# Mutating a nanobody against a type III secretion co-chaperone

The target, an EscE/YscE/SsaE family needle protein co-chaperone from Gammaproteobacteria, or possibly one domain of it: MTDKSKNDENIHLSTIEEQLIEDKDGSYRDQLLSQLFSEASRLKGLKDQGAAPEDFSKIDSLLTAVVAAMEVVDKSWKQHHGQSKA

The starting nanobody: QVQLVESGGGLVQAGGSLRLSCAASGFTISNYFTGWYRQAPGKQRELVAAILRSGHPLYADFVKGRFTISRGNAKNTVYLQMNSLSVEDTAVYYCATYRVDDDTGSAIEYWGQGTQVTVSS

Modelled complex:
Amino acid sequence: MTDKSKNDENIHLSTIEEQLIEDKDGSYRDQLLSQLFSEASRLKGLKDQGAAPEDFSKIDSLLTAVVAAMEVVDKSWKQHHGQSKA
Amino acid sequence: QVQLVESGGGLVQAGGSLRLSCAASGFTISNYFTGWYRQAPGKQRELVAAILRSGHPLYADFVKGRFTISRGNAKNTVYLQMNSLSVEDTAVYYCATYRVDDDTGSAIEYWGQGTQVTVSS
């Protein structure tokens, strides 16, 4: 392949961060949070259905990551945009 | 020592309103992700609404616009205001909190015992 790919790689590293910075009305934040909320609901449902004990650790790890991601998305948005619309 | 207590459930006519409370003792509820879940007879438990540690509310698509989650930090309590209730909202409603333990990396998860909401047509 030619040498064009290096610039494309640098652009991809910051796409989510760039979208949150540009997200003045919170639409992208809300889209991400909605997806994460749905995943949290699914993971809780799997755990409550009596998943095999060996899978509880994986489900807990995934749920932990999803909840943490929700908190980070919300915090990052507020850091860039403040509370002006609250 | 650690406890979550739900209250505010009951019987209500369709179109009516109820306000659920989830009171925490033994820990500070605002340090946790808090969710309201419901389980109807014969169905799986589903997340209805959540409030982030920051106070940002989230809702399932099916309840958005009718329900409002909020938190009273002075009373260490999370609320779910439920308006325009229909028979499909009949379920046991559970409050649950979630946080990662910094020392063990494991989830800290507390649940209440649930409160029954019954909506009659």

The site is a helical surface of the target, where hydrophobic Leu33, Phe37, Leu63, Val67 and Met70 lie among charged residues such as Asp30, Lys44, Glu71 and Asp74. Numbering runs sequentially along each chain, without an antibody scheme. All structures and binding outcomes here are computed by a model rather than measured. Each variant is compared with the parent sequence, the best design up to that point.

1. L58R replaces a CDR2 leucine that rests on target Leu33 and Phe37. Predicted binding is reduced, and leucine stays. Arginine keeps both contacts, adding a salt bridge to target Asp30 and a hydrogen bond to Ser34. Placing charge beside hydrophobic residues may cost more than these bonds return.

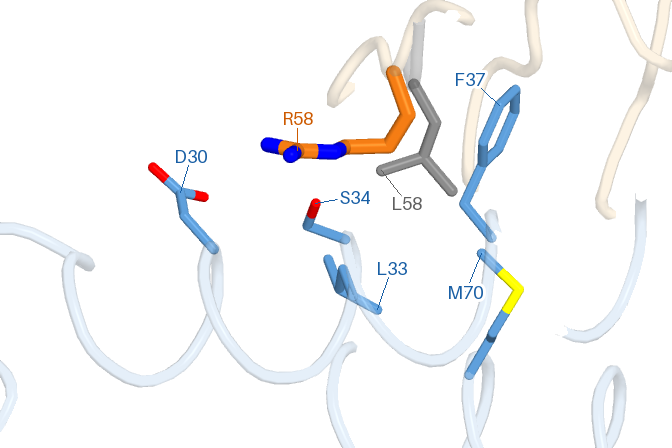
L58R, with the old side chain gray, the new one orange, and target residues including Asp30, Leu33 and Phe37 blue. Dashes in these pictures mark polar contacts in a single prediction; the text follows the consensus of the predictions, so the two can differ.

2. H56Y changes a CDR2 histidine lying against target Asp74. Predicted binding is unchanged, so the parent sequence stands. Tyrosine instead meets target Arg29 and Leu33 and hydrogen bonds to Asp30, apparently an even trade.

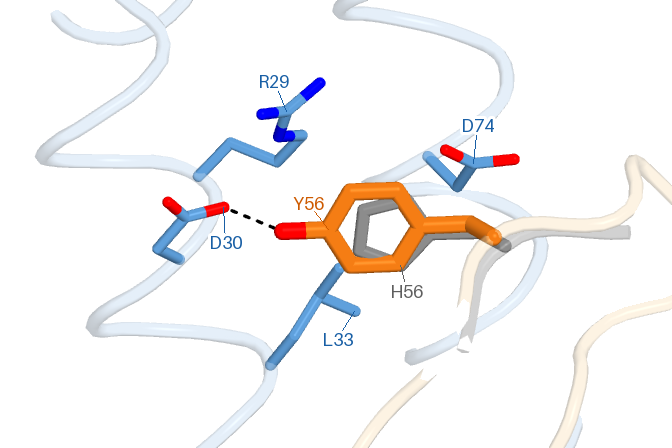
H56Y with target Arg29, Asp30, Leu33 and Asp74.

3. S106T adds a methyl group to a CDR3 serine with no lasting target contact. Predicted affinity stays about level, and the mutation is dropped. Threonine also finds no steady partner, which probably explains the indifference.

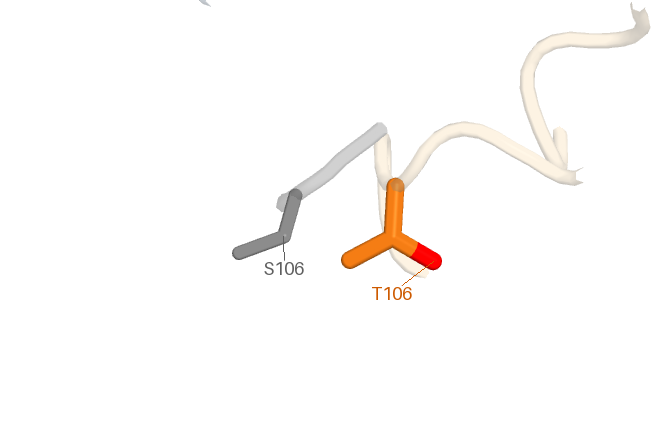
S106T, with no target residue near enough to show.

4. H56K puts lysine in place of the CDR2 histidine touching target Asp74. The modelled interface improves, and this becomes the parent sequence. Lysine lies along target Arg29 and Leu33 and forms a salt bridge with Asp30. Tyrosine reaches the same residues without benefit, so the charge pair is the likely advantage, despite the positive Arg29 nearby.

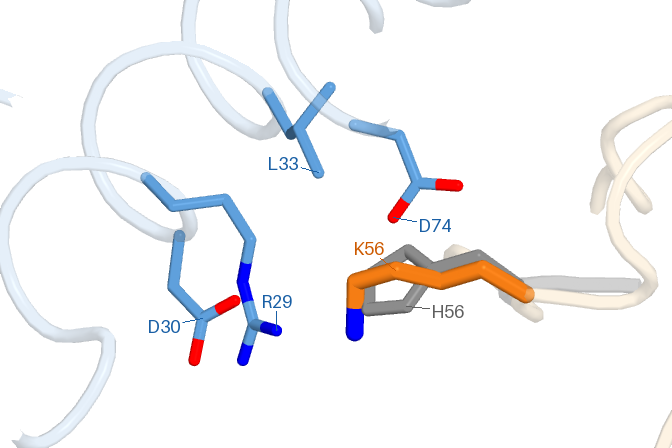
H56K with target Arg29, Asp30, Leu33 and Asp74.

5. Y32F removes the hydroxyl from a CDR1 tyrosine that makes no consistent target contact. By the model, binding is about as likely as before, and tyrosine is retained. Phenylalanine likewise stays off the target, suggesting that the hydroxyl matters little.

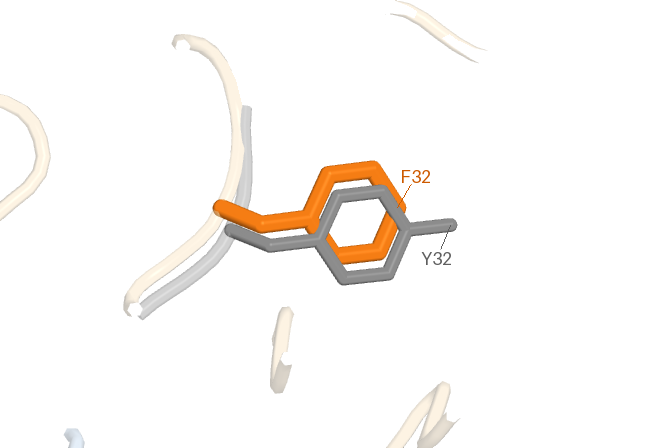
Y32F, with no target residue in range.

6. E109D shortens a CDR3 glutamate that forms a salt bridge with target Lys44. Predicted affinity decreases, and glutamate stays. Aspartate makes the same bridge, so the contacts do not explain the loss.

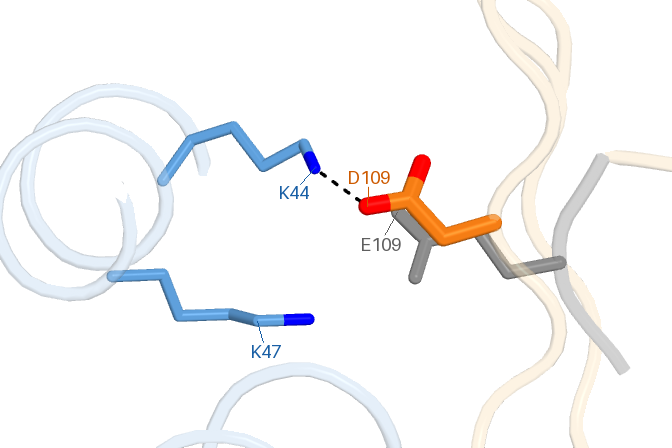
E109D with target Lys44 and Lys47.

7. F33S removes a CDR1 ring that sits on target Val67 and Met70. The mutation is predicted to weaken binding and is discarded. Serine only grazes target Glu71, and binder Tyr98 loses a hydrogen bond to target Thr64. The small side chain probably leaves the hydrophobic patch poorly covered.

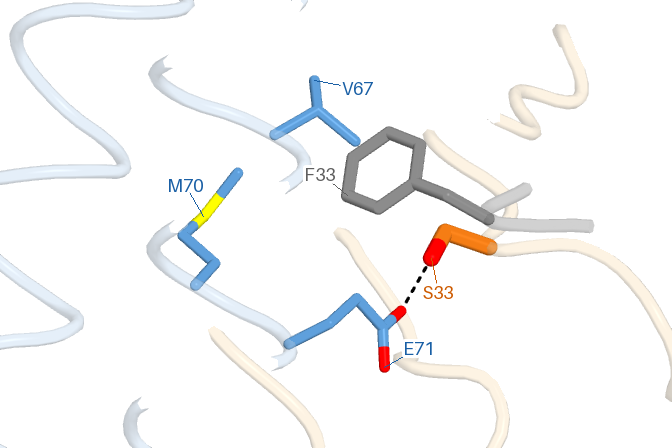
F33S with target Val67, Met70 and Glu71.

8. R53N replaces a CDR2 arginine that engages target Glu71 through packing and a backbone hydrogen bond. The modelled interface deteriorates, so arginine remains. Asparagine merely brushes target Glu71 and Asp74, while binder Glu109 loses its bridge to target Lys44. Either loss could contribute.

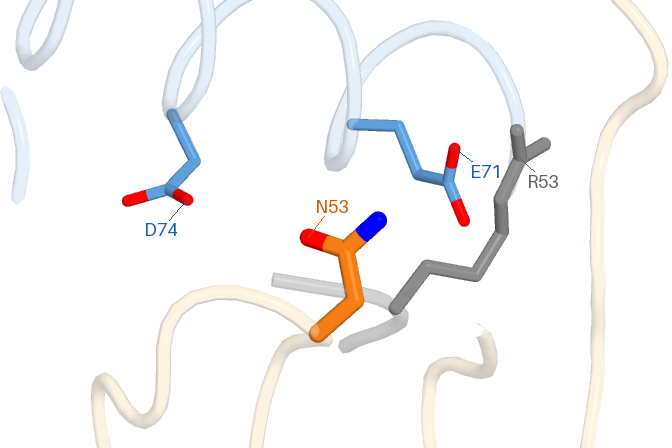
R53N with target Glu71 and Asp74.

9. F33H exchanges the CDR1 phenylalanine on target Val67 and Met70 for histidine. Predicted affinity increases greatly, giving a new parent sequence. Histidine contacts target Phe37, Met70 and Glu71 and hydrogen bonds to Glu71. The nanobody also shifts: its framework Tyr37 leaves target Lys44 for Phe37 and Ser41, bonding to the Phe37 backbone, and its Arg45 loses a salt bridge to target Asp48. A polar ring plausibly suits this boundary between hydrophobic and acidic surface, though the gain may also reflect the wider rearrangement.

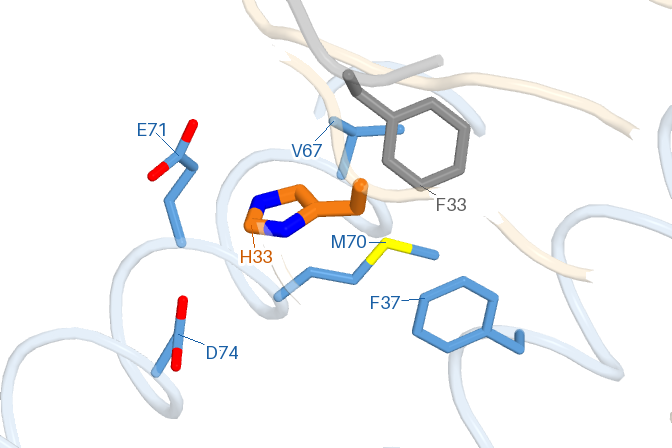
F33H with target Phe37, Val67, Met70 and Glu71.

10. V100I enlarges a CDR3 valine that now touches target Val67 and Ala68. Predicted binding is essentially unchanged, and valine stays. Isoleucine keeps both contacts and reaches target Thr64, but the extra packing seems to add little.

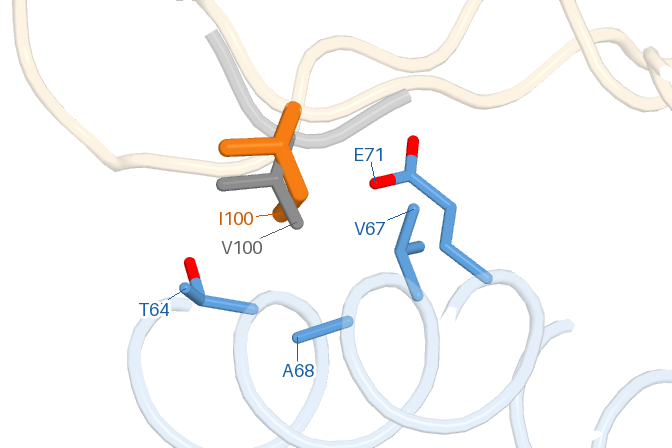
V100I with target Thr64, Val67 and Ala68.

11. Y98F takes the hydroxyl from a CDR3 tyrosine set against target Phe37, Ala40, Val67 and Met70. The modelled interface is neither better nor worse, and the parent sequence stands. Phenylalanine retains all but the Met70 contact, suggesting that the ring does most of the work.

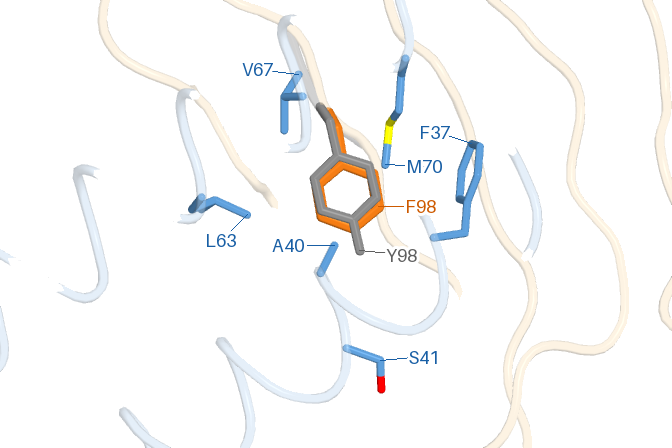
Y98F with target Phe37, Ala40, Val67 and Met70.

12. E109D is made in the shifted pose, where the CDR3 glutamate pairs with target Lys47 and touches Leu63. Predicted affinity holds steady, and the mutation is not kept. Aspartate retains the Leu63 contact without the salt bridge, which thus appears dispensable. Comparison with variant 6 shows that a mutation's effect can depend on its parent sequence.

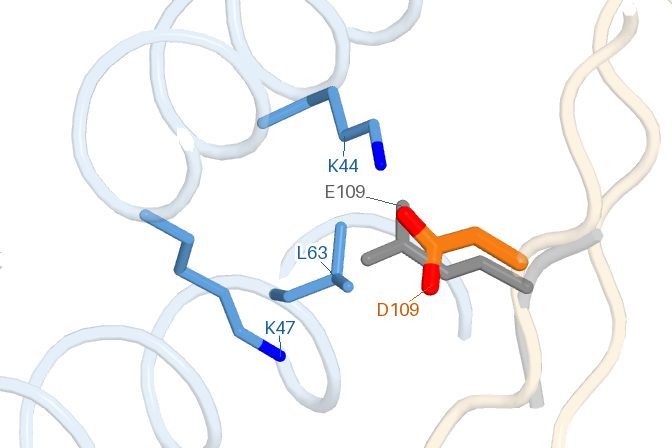
E109D with target Lys44, Lys47 and Leu63.

13. V100F substitutes an aromatic ring for the CDR3 valine on target Val67 and Ala68. The model finds binding about equally likely, so valine remains. Phenylalanine touches target Thr64 and Ala68, and the position seems to accept hydrophobic groups of several sizes.

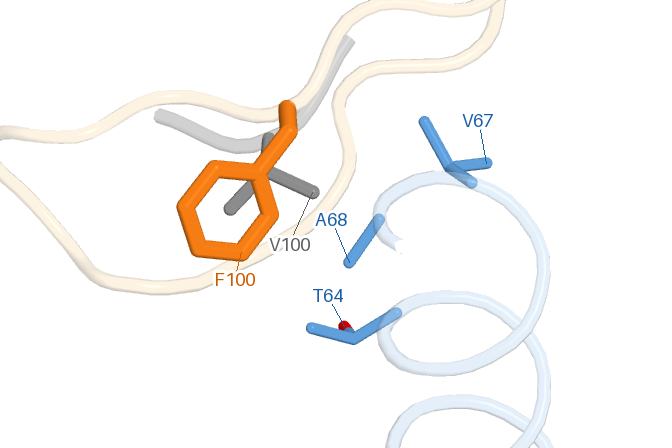
V100F with target Thr64, Val67 and Ala68.

14. R53S truncates the CDR2 arginine, which now forms a salt bridge with target Glu71 but lies near Lys75. Predicted binding is unchanged, and arginine is retained. Serine has no steady target contact. Lost attraction and relieved repulsion may cancel here, whereas in variant 8 the arginine has no such repulsion to relieve.

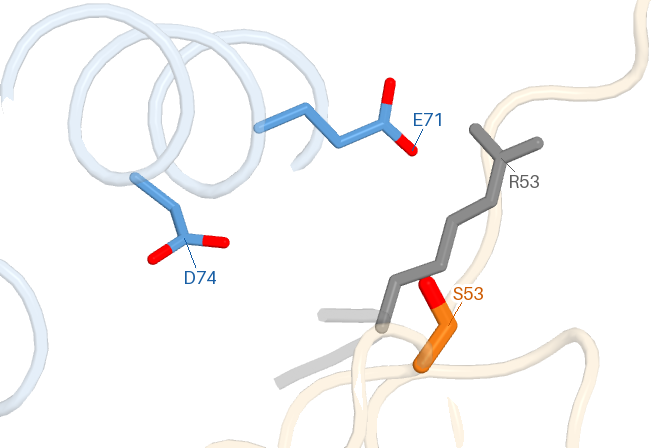
R53S with target Glu71 and Asp74.

15. G105N adds a side chain to a CDR3 glycine that only skims target Thr64. Predicted affinity hardly moves, and glycine stays. Asparagine makes the same marginal contact, probably too slight to matter.

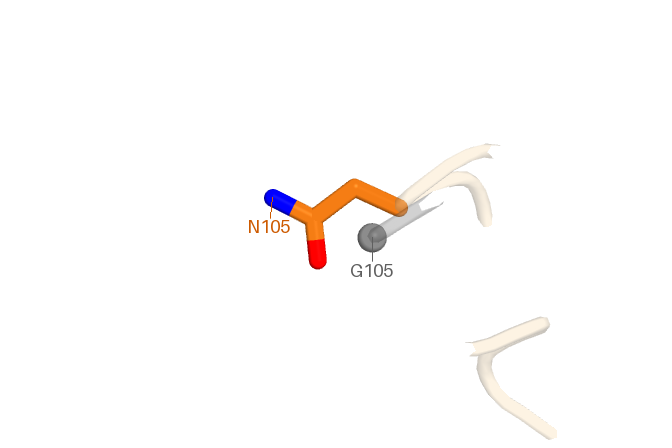
G105N, with no target residue close enough to draw.

16. H33K replaces the CDR1 histidine that touches target Phe37 and Met70 and hydrogen bonds to Glu71. This variant is far less likely to bind, by the model, and is discarded. The nanobody cannot be placed reliably, so its new contacts are unknown. Together with F33S, the result suggests a need for a ring that a flexible, charged chain cannot meet.

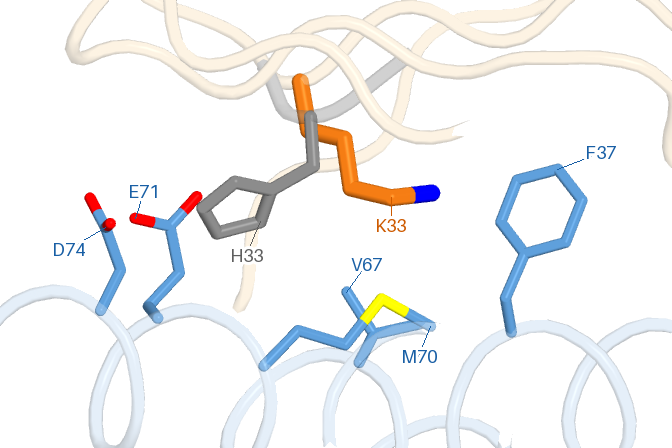
H33K with target Phe37, Met70, Glu71 and Asp74.

17. A107W puts tryptophan at a CDR3 alanine that lies against target Leu63, Thr64 and Val67, with a backbone hydrogen bond to Thr64. Predicted binding is sharply reduced, and alanine stays. No trustworthy arrangement of the complex emerges. The loop probably runs too close to the target helix to admit so large a side chain.

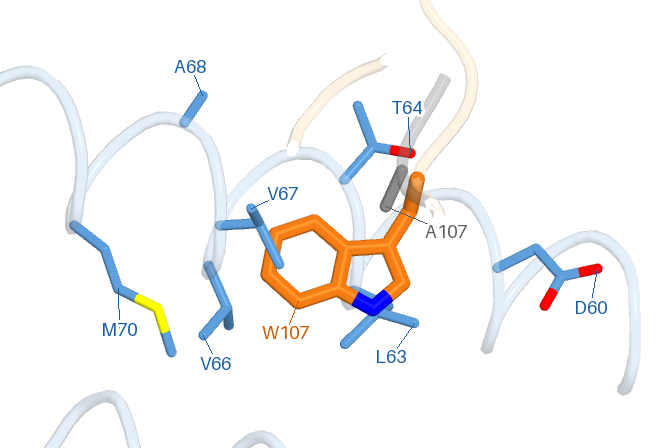
A107W laid onto the parent sequence's pose, with target Leu63, Thr64 and Val67.

18. K56R changes the CDR2 lysine, which now rests against target Arg29 and no longer pairs with Asp30. The mutation is predicted to strengthen binding and is kept. Arginine remains beside target Arg29 but also contacts Trp77 and forms a salt bridge with Asp74. Its longer reach and flat guanidinium group likely let it restore a charge pair while packing against the aromatic ring.

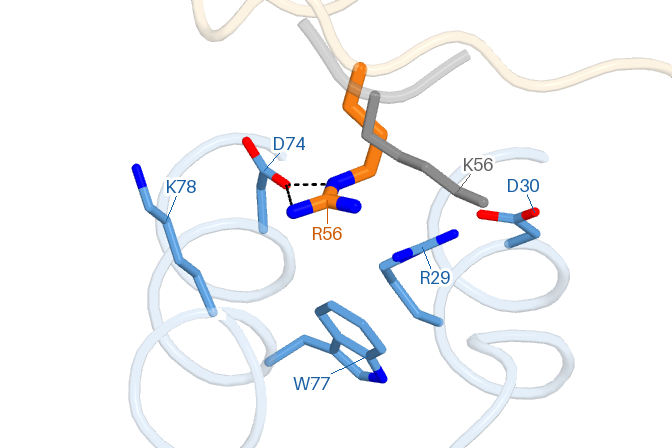
K56R with target Arg29, Asp30, Asp74 and Trp77.

The best design overall is variant 18, which carries F33H and H56R relative to the start. Its predicted binding is greatly improved, and its interface is modelled with confidence.

The final sequence: QVQLVESGGGLVQAGGSLRLSCAASGFTISNYHTGWYRQAPGKQRELVAAILRSGRPLYADFVKGRFTISRGNAKNTVYLQMNSLSVEDTAVYYCATYRVDDDTGSAIEYWGQGTQVTVSS

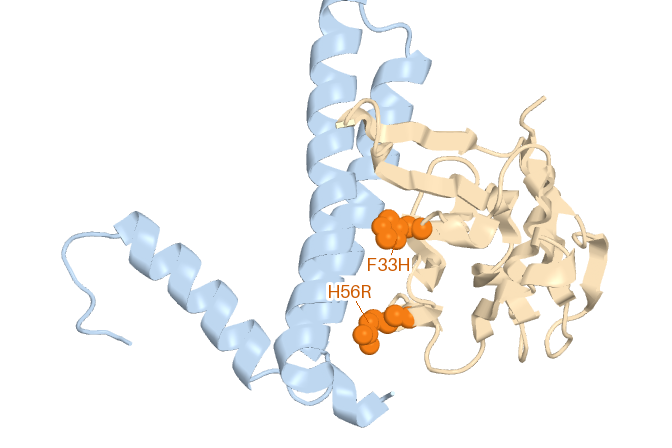
The final complex, with the target pale blue, the nanobody pale orange, and side chains that differ from the start as orange spheres.

Against this target, the predictions favor hydrophobic packing around target Phe37, Val67 and Met70, bordered by polar partners for Glu71 and Asp74. Binder position 33 does best with histidine, a ring that both packs and hydrogen bonds. Position 56 favors a positive side chain that reaches an acidic partner, which in the final pose means arginine. Position 98 is served by either aromatic ring tested, while leucine at 58 and a small alanine at 107 cover the flanking surface. Binder Tyr37, Leu47, Ala50 and Leu52 also gather around target Phe37, although no variant tests them.

In the final pose, the predictions tolerate the substitutions tried at binder positions 53, 100, 105 and 109 without rewarding them. They disfavor serine or lysine at 33, tryptophan's bulk at 107 and, at least in the starting pose, arginine at 58, even though it adds a salt bridge.